The target was the intein N-terminal splicing region from Cytophagales.

Target sequence: MIRYIFSALLLLLASSTYAQNIQELEKRNGFKDIELGSMADSVKGSKVKKEFKEKDLYPAKLYTVEHPDYEKIGEVRVKEIELKSYKDLIYEIKVLTDKDPRLMKALESLFGKADYDMKNQLYFWKSDRIILKFKATGKNFLELEYSSPVVRNMMKDDKEQKVDDIANDL

Starting antibody Fv, numbered sequentially along each chain: VH: QVQLVQSGAEVKKPGASVKVSCKASGYSFLIHFMHWVRQAPGQGLEWMGRIIVLSGDTKYAPRLQDRVTMTRDTSTSTVYMELSSLRSEDTAVYYCARERGHGLPYWGQGTTVTVSS VL: DVVMTQSPLSLPVTLGQPASISCKSSQSLVPSEDGTLLNWFQQRPGQSPRRLIYWADNRDSGVPDRFSGSGSGTDFTLKISRVEAEDVGVYYCMQSIQLPWTFGQGTRLEIK

Predicted structure:
């Protein structure tokens, strides 16, 4: 009898961690109309800042974004937006804002309570399709980082082509 | 493991349309691009276009741009190619092929489309 | 469009002898950051194409060691060190540096 009660309690605990509003995060899939997995060159006000190799392997591009539609989140001022793309697909959106405690409250109202990463001192919401991270940065700023596990897995799979060739030869 | 299974052969009249399906399995459908390539009888390979499965964004060969549409259904892991205003020169085997590292390592079995009056 | 030109278009070969197929592109296939985006395919009679070589000289999984690719810039070669009966078919090169992706005309390999 006691064993069944403990098993049921463990299932309820697993269910509660599932209760973040991940469906809303996945539906939005990015910041305003800037979506992960879309073409970075199509974003209003985007300009290539530099080209680089993600993890020293895959060509990627860093963009800055400047457009009136992205200057604020309600009353919160946006200081900077950067995008990263791989094969022209956006895999990271980084938004730097002024400090405002209402930003976290708004995020939690949309997506539910964030998890906390003690090692990196940041808050996050996570699924197989999108990760949103929120942290303080510098003295006076907040950072939102949207990232795409899907596009990052494409990067990884492209790298593994050579590894698969080696494995098949063994 | 990776499998691309295409719909069956089609016989069409000039002016009609054809829609070929390509059902994917054995891999993460969203993280790969899908291409379509055709081959007329006794001829070489012609690239028709590709779809970015994640976003649905497409690019088509300029020769076919007016007549080809590529779509996907992520719930069924299926990609579609539709060619309209068919002509006799559209008679060909149509292949779907999955991209990896700017190449095409995986191909469907092909779908024969015959356009005859 | 990048034009891919193969030679020869017909290649009769004696069993056990080497074979060599040339592919030339109308512009360079080497991007500054990666490698050479040139692919080789084999199509056996009645079958779908099969990739043999990617990035000019990398043999795909399951492709026999007798196949090798070489070349850079605009000039590429597929070699078969010792032709076997199962190698009968048509061989295509393809560039993937820019859209539309384009193939060579094909080289038909036959046994004499």
């Amino acid at each position: 009898m006691i064993r069944y009660i403990f098993s049921a309690l463990l299932l309820l605990l697993a269910s509660s961690t599932y209760a973040q509003n991940i469906q809303e995060l996945e539906k939005r899939n990015g910041f305003k109309d800037i979506e992960l997995g879309s073409m970075a060159d199509s974003v209003k006000g985007s300009k290539v800042k530099k080209e680089f190799k993600e993890k020293d392997l895959y060509p990627a591009k860093l963009y800055t974004v400047e457009h009136p539609d992205y200057e604020k989140i309600g009353e919160v001022r946006v200081k900077e937006i950067e995008l990263k793309s791989y094969k022209d697909l956006i895999y990271e959106i980084k938004v730097l804002t002024d400090k405002d405690p209402r930003l976290m409250k708004a995020l939690e109202s949309l997506f539910g309570k964030a998890d906390y990463d003690m090692k990196n001192q940041l808050y996050f919401w996570k699924s197989d399709r999108i990760i949103l991270k929120f942290k303080a940065t510098g003295k006076n700023f907040l950072e939102l980082e949207y990232s795409s596990p899907v596009v990052r897995n494409m990067m990884k799979d492209d790298k593994e082509q050579k590894v698969d060739d080696i494995a098949n030869d063994l | 493991q990776v499998q691309l299974v295409q719909s069956g052969a089609e016989v069409k009249k000039p002016g009609a349309s054809v829609k070929v399906s390509c059902k994917a399995s054995g891999y993460s459908f969203l993280i790969h691009f899908m291409h379509w390539v055709r081959q007329a009888p006794g001829q070489g390979l012609e690239w028709m276009g590709r779809i970015i499965v994640l976003s649905g964004d497409t690019k088509y060969a300029p020769r076919l741009q007016d007549r080809v549409t590529m779509t996907r259904d992520t719930s069924t892991s299926t990609v579609y190619m539709e060619l309209s205003s068919l002509r006799s020169e559209d008679t060909a085997v149509y292949y779907c092929a999955r991209e990896r590292g700017h190449g095409l390592p995986y191909w469907g079995q092909g779908t024969t489309v015959t356009v005859s009056s | 469009d990048v034009v891919m030109t193969q030679s020869p278009l017909s290649l009769p070969v004696t069993l056990g002898q080497p074979a060599s197929i040339s592919c030339k592109s109308s512009q360079s296939l080497v991007p500054s950051e990666d490698g050479t985006l040139l692919n080789w395919f084999q199509q056996r009679p009645g079958q779908s194409p099969r990739r043999l070589i990617y990035w000019a000289d990398n043999r795909d999984s399951g492709v026999p060691d007798r196949f090798s690719g070489s070349g850079s810039g605009t000039d590429f070669t597929l070699k078969i060190s010792r032709v076997e009966a199962e190698d009968v078919g048509v061989y295509y090169c393809m560039q993937s540096i820019q859209l539309p992706w384009t193939f060579g005309q094909g080289t038909r390999l036959e046994i004499k």

All structures and outcomes described here came from computational predictions, not from measurements.

The first mutant carried VH Asp57→His in CDR-H2, where the aspartate had only grazed target Met39. The predicted effect was positive, and His57 became part of the parent sequence. The histidine packed against Met39, probably because its ring suited the nonpolar methionine better than a small, charged carboxylate. Elsewhere, VL Asp34 left target Pro59 and formed a salt bridge with target Lys159, which may also have contributed.

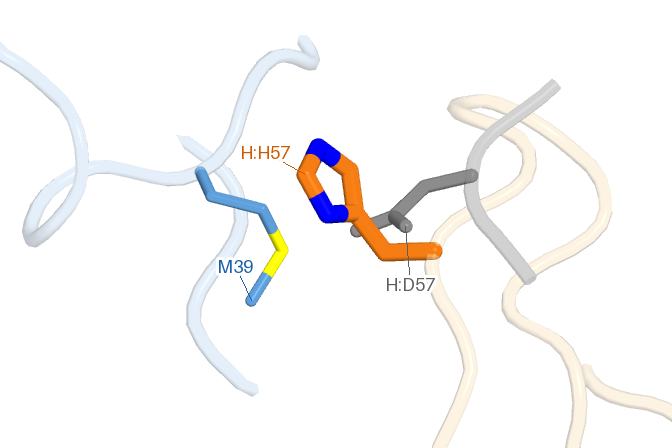
VH Asp57→His beside target Met39, with the old side chain in gray, the new one in orange and the target in blue. The close-ups each come from a single predicted structure, whose polar contacts are dashed; the discussion ignores those that don't recur across predictions.

VL Asp34→Trp replaced the CDR-L1 aspartate that now lay against target Lys159 and paired with its charge. Predicted binding was essentially unchanged, so the parent sequence kept Asp34. The tryptophan rested on target Pro59 and Tyr86 instead, suggesting that new aromatic packing roughly compensated for the lost salt bridge.

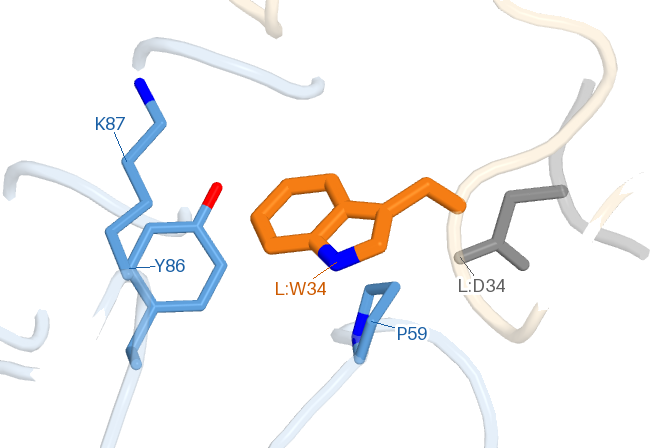
VL Asp34→Trp near target Pro59, Tyr86 and Lys87, with the parent laid onto the mutant's pose.

In CDR-H3, VH His102→Asp altered a residue that made only glancing contact with target Lys87. This mutant was predicted to bind far more weakly and was set aside. It could not be placed reliably on the target, leaving its contacts unknown. An acid near a lysine might have seemed attractive, but this loop also faced several target aspartates and already carried VH Glu99, so additional negative charge may have been unfavorable.

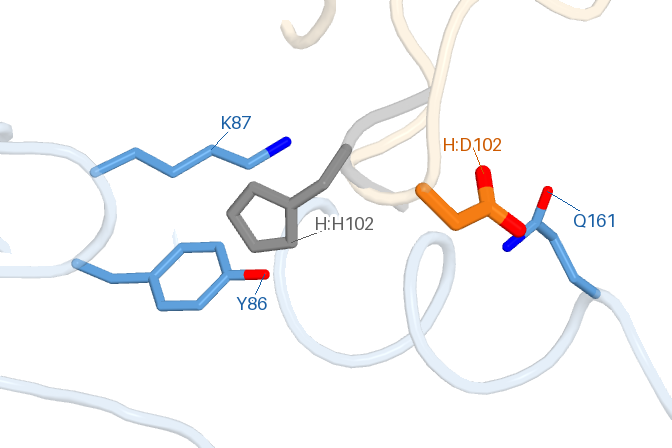
VH His102→Asp laid onto the parent's pose, with target Tyr86, Lys87 and Gln161.

The framework substitution VL Tyr54→Thr removed a ring that lay against target Gln161 and Asp165, along with a hydrogen bond to Asp165. The result was a poorer predicted binder, and Tyr54 stayed. The modelled complex was too uncertain to assign new contacts. Although threonine also offered a hydroxyl, it was probably too short to reproduce the tyrosine's reach and packing surface.

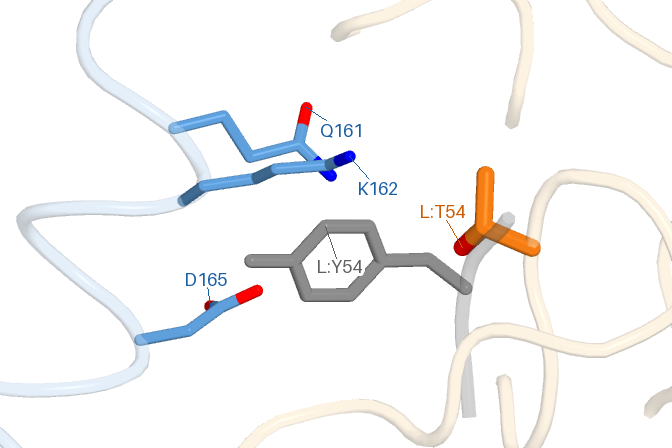
VL Tyr54→Thr with target Gln161, Lys162 and Asp165.

VH Ser55→Asn lengthened a CDR-H2 side chain that had just brushed target Gly37 and Leu89. The mutant was predicted to bind much more tightly and became the parent sequence, now carrying both Asn55 and His57. The asparagine formed a hydrogen bond to the backbone of Gly37, in a target loop. Its amide likely spanned a gap that the shorter serine could not, anchoring one loop to the other.

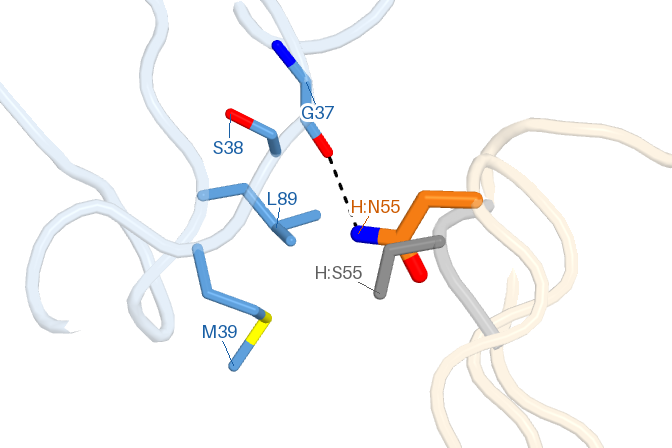
VH Ser55→Asn with target Gly37, Ser38, Met39 and Leu89.

VH Gly103→Thr added a side chain at a CDR-H3 position with no consistent target contact. The predicted effect was neutral, and the glycine was retained. The threonine only skimmed target Gln161, while VH His32 gained a hydrogen bond to target Asp157. There appeared to be room for a small branched residue here, but little for it to grip.

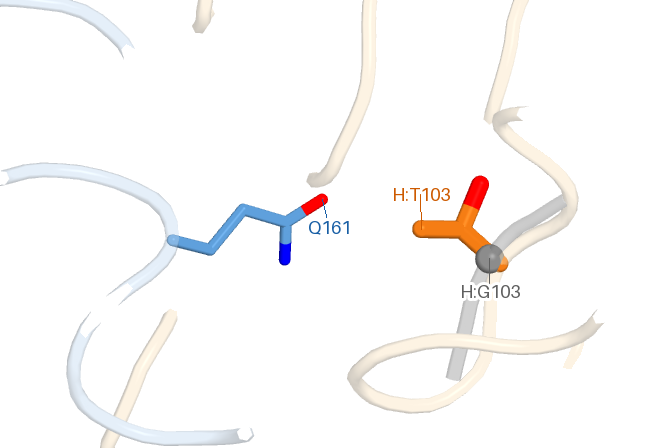
VH Gly103→Thr beside target Gln161.

VH Arg100→Lys exchanged one positive residue for another in CDR-H3. The arginine had formed salt bridges with target Asp157 and Asp164, hydrogen-bonded to the Asp157 backbone and leaned on target Gln161. The substitution was predicted to weaken binding and was not carried forward. Lysine preserved both salt bridges and packed against Asp157 and Gln161, but the backbone hydrogen bond disappeared. Arginine's broad guanidinium group, with its several donors, apparently supplied more than charge alone.

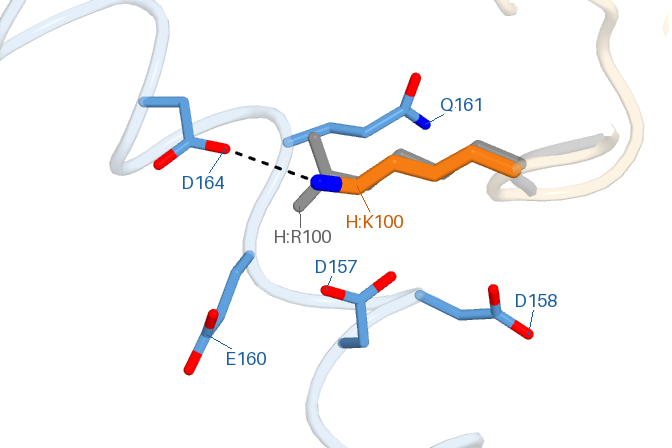
VH Arg100→Lys with target Asp157, Asp158, Glu160, Gln161 and Asp164.

In CDR-H1, VH His32→Arg replaced a histidine in marginal contact with target Asp157. The predicted effect was negative, so the parent sequence kept His32. The arginine nevertheless packed against Asp157 and formed salt bridges with both it and target Asp158. These contacts did not explain the outcome, although the cost of desolvating and ordering a long, charged side chain may have outweighed them.

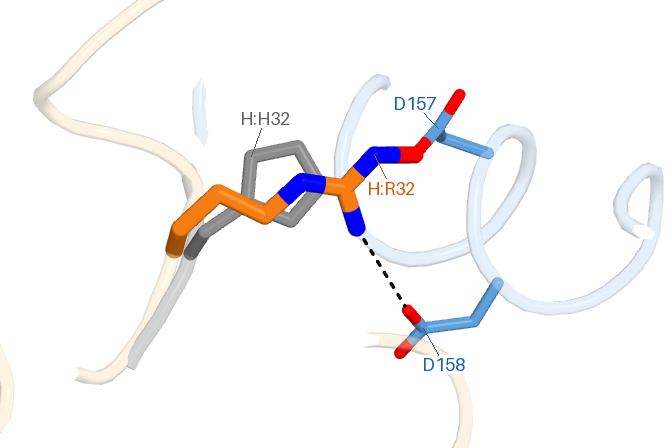
VH His32→Arg beside target Asp157 and Asp158.

VH Glu99→Phe put an aromatic ring in place of the CDR-H3 carboxylate that paired with target Lys87. This mutant was a far poorer predicted binder and was dropped. No dependable binding geometry emerged for it. Phenylalanine could not have maintained the salt bridge, and its bulk may also have crowded a site suited to a charged partner.

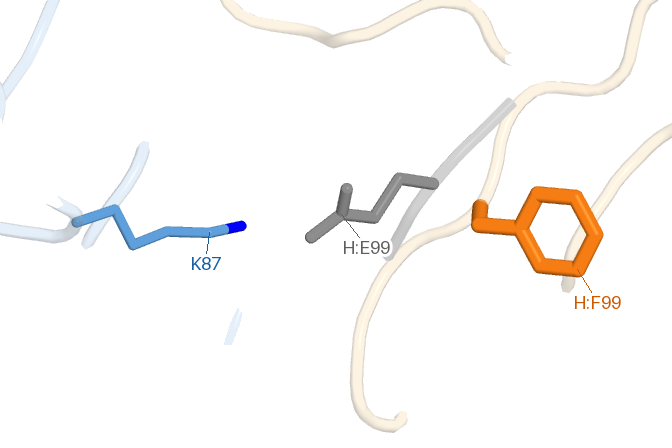
VH Glu99→Phe laid onto the parent's pose, beside target Lys87.

VH Ile31→Leu shifted the branch point of a CDR-H1 side chain nestled against Val150, Asn153 and Met154 on a helical part of the target. Predicted binding stayed about the same, and Ile31 remained. Leucine kept the first two contacts but lost Met154. Elsewhere, VH His102 settled against target Lys87, while target Lys162 lost its packing with VL Trp55 and gained hydrogen bonds with VL Asn58 and, through its backbone, VL Tyr54. The gains and losses seemed to cancel.

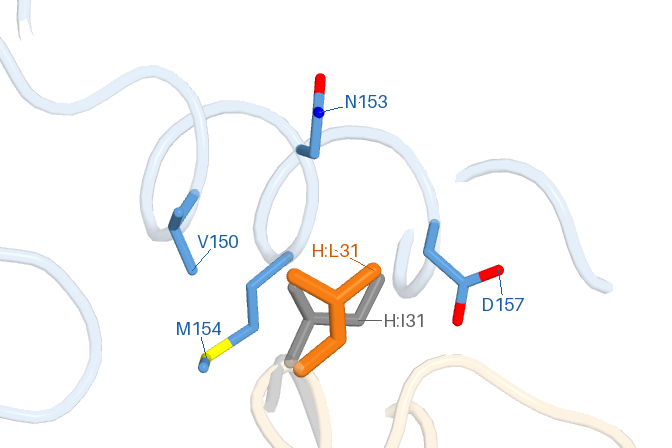
VH Ile31→Leu with target Val150, Asn153, Met154 and Asp157.

VH Asn55→Gly removed the side chain from the residue bonded to the backbone of target Gly37. The predicted effect was strongly negative, and Asn55 was retained. Glycine made no lasting target contact, and VH Ile52 lost its packing with target Met39, although VH His102 gained packing with target Lys87. Since both serine and glycine fell well short of asparagine, the backbone hydrogen bond was the likeliest source of its advantage.

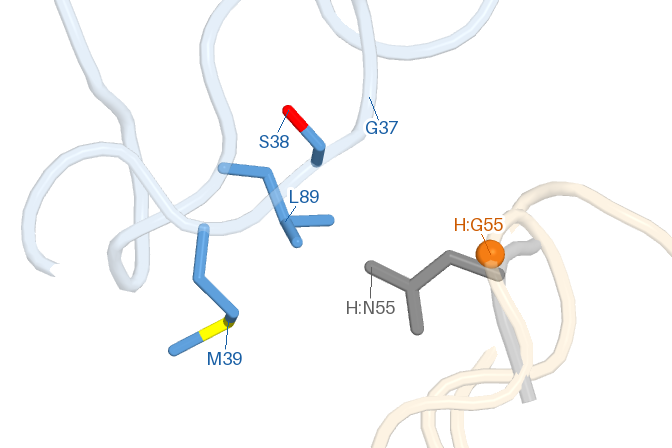
VH Asn55→Gly with target Gly37, Ser38, Met39 and Leu89.

VH Ile52→Val trimmed one carbon from a CDR-H2 residue that sat against target Met39 and Leu89. The mutant was predicted to bind about as tightly as the parent sequence, which was left unchanged. Valine held on to Leu89 but no longer reached Met39, and VH His102 again packed against target Lys87. The smaller hydrophobic residue apparently preserved enough of the local fit.

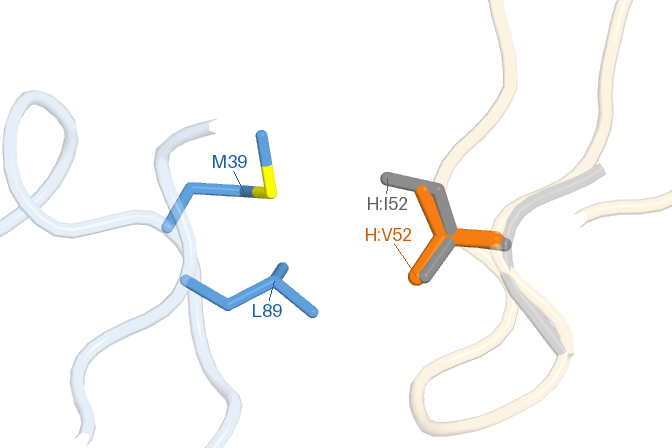
VH Ile52→Val beside target Met39 and Leu89.

VH Gly101→Tyr introduced a large side chain where the CDR-H3 backbone had hydrogen-bonded to target Asp158. It was predicted to weaken binding greatly and was rejected. The tyrosine formed hydrogen bonds to the backbones of target Asp158 and Lys162 and packed against Gln161 and Lys162. However, the salt bridges from VH Glu99 to target Lys87 and from VL Asp34 to target Lys159 vanished, as did the hydrogen bond from VL Arg51 to target Gln161. Accommodating the ring probably displaced the surrounding interface.

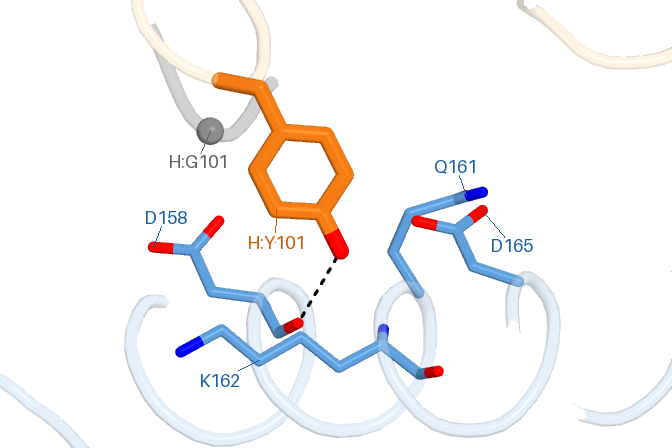
VH Gly101→Tyr with target Asp158, Gln161, Lys162 and Asp165.

Further along CDR-H3, VH Pro105→Asp changed a residue that had no persistent contact with the target. This mutant was a better predicted binder, and Asp105 joined Asn55 and His57 in the parent sequence. The aspartate did not engage the target either, but VH His32 gained a hydrogen bond to target Asp157. That bond had also appeared with VH Gly103→Thr without benefit, so it was an incomplete explanation. An indirect effect on loop shape was possible.

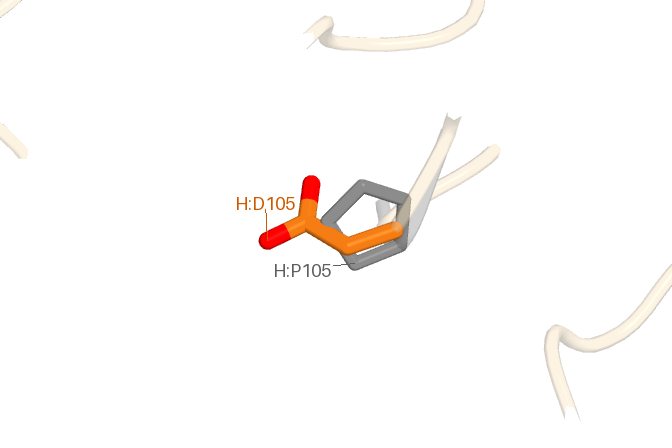
VH Pro105→Asp, with no target residue close enough to be drawn.

In CDR-L2, VL Asp60→Ser removed a negative charge lying near another on target Asp165. The substitution made no appreciable difference to predicted binding and was not adopted. Serine ended the like-charge pairing and made only faint contact with Asp165. The repulsion may have cost little to begin with, perhaps because solvent screened it.

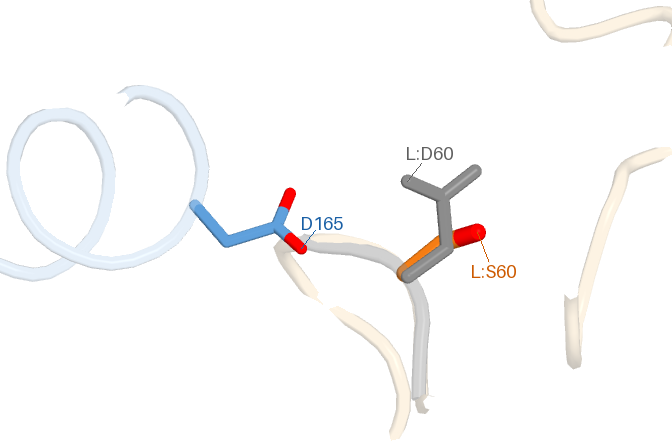
VL Asp60→Ser beside target Asp165.

VL Pro31→Phe placed an aromatic residue at a CDR-L1 position that had not consistently touched the target. The mutant was predicted to bind more weakly, so Pro31 stayed. The phenylalanine packed against target Pro59, but VL Glu33 lost its contacts with both Pro59 and target Lys53. The ring may have displaced the glutamate, or the proline may have been needed to hold the loop in shape.

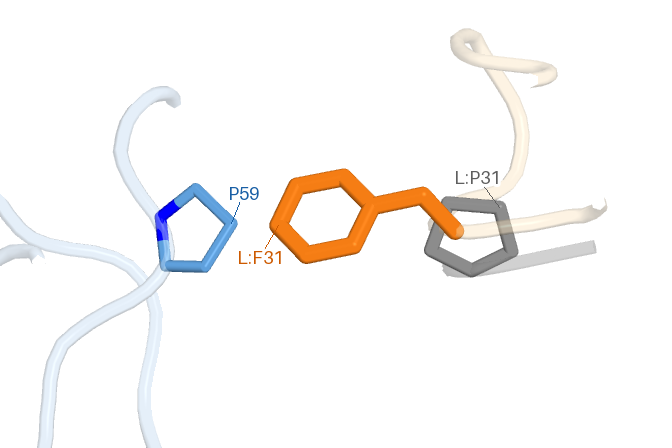
VL Pro31→Phe beside target Pro59.

The best design overall combined VH Ser55→Asn, Asp57→His and Pro105→Asp with an unchanged VL. Its interface was modelled with confidence, and it was predicted to bind far more tightly than the starting antibody.

Final sequence: VH: QVQLVQSGAEVKKPGASVKVSCKASGYSFLIHFMHWVRQAPGQGLEWMGRIIVLNGHTKYAPRLQDRVTMTRDTSTSTVYMELSSLRSEDTAVYYCARERGHGLDYWGQGTTVTVSS VL: DVVMTQSPLSLPVTLGQPASISCKSSQSLVPSEDGTLLNWFQQRPGQSPRRLIYWADNRDSGVPDRFSGSGSGTDFTLKISRVEAEDVGVYYCMQSIQLPWTFGQGTRLEIK

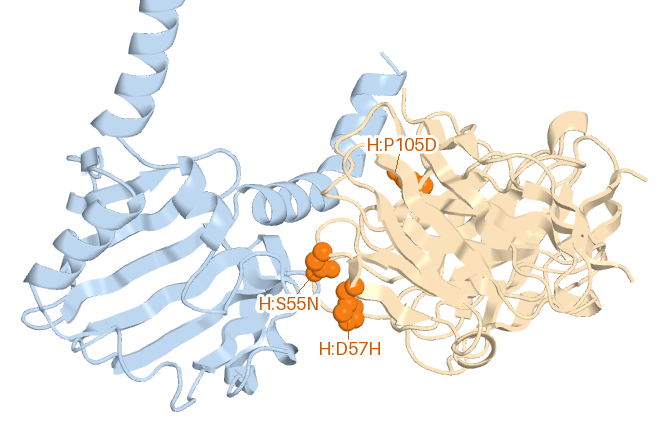
The whole final complex, with the target in pale blue, the antibody in pale orange and the side chains of VH Asn55, His57 and Asp105 as orange spheres.

Taken together, the predictions favored a binder that combined nonpolar packing with well-placed polar groups. VH Ile31, Phe33, Ile52 and Leu54 covered target Met39, Leu89, Val150 and Met154, with similar aliphatic residues tolerated at VH positions 31 and 52. Beside this patch, the preferred residues were asparagine at VH 55, reaching the target Gly37 backbone, and histidine over aspartate at VH 57, against Met39.

In CDR-H3, the models favored an acid at VH 99 for target Lys87, arginine at 100 for target Asp157 and Asp164, glycine at 101 next to target Asp158, histidine at 102, and aspartate over proline at 105. In VL, they favored the long aromatic reach of Tyr54 toward target Gln161 and Asp165.

The predictions argued against bulky rings at VH 99, VH 101 and VL 31, an acid at VH 102, arginine at VH 32, and shortened side chains at VH 55 or VL 54. Added contacts alone were a poor guide to predicted binding, especially when they came at the expense of existing ones.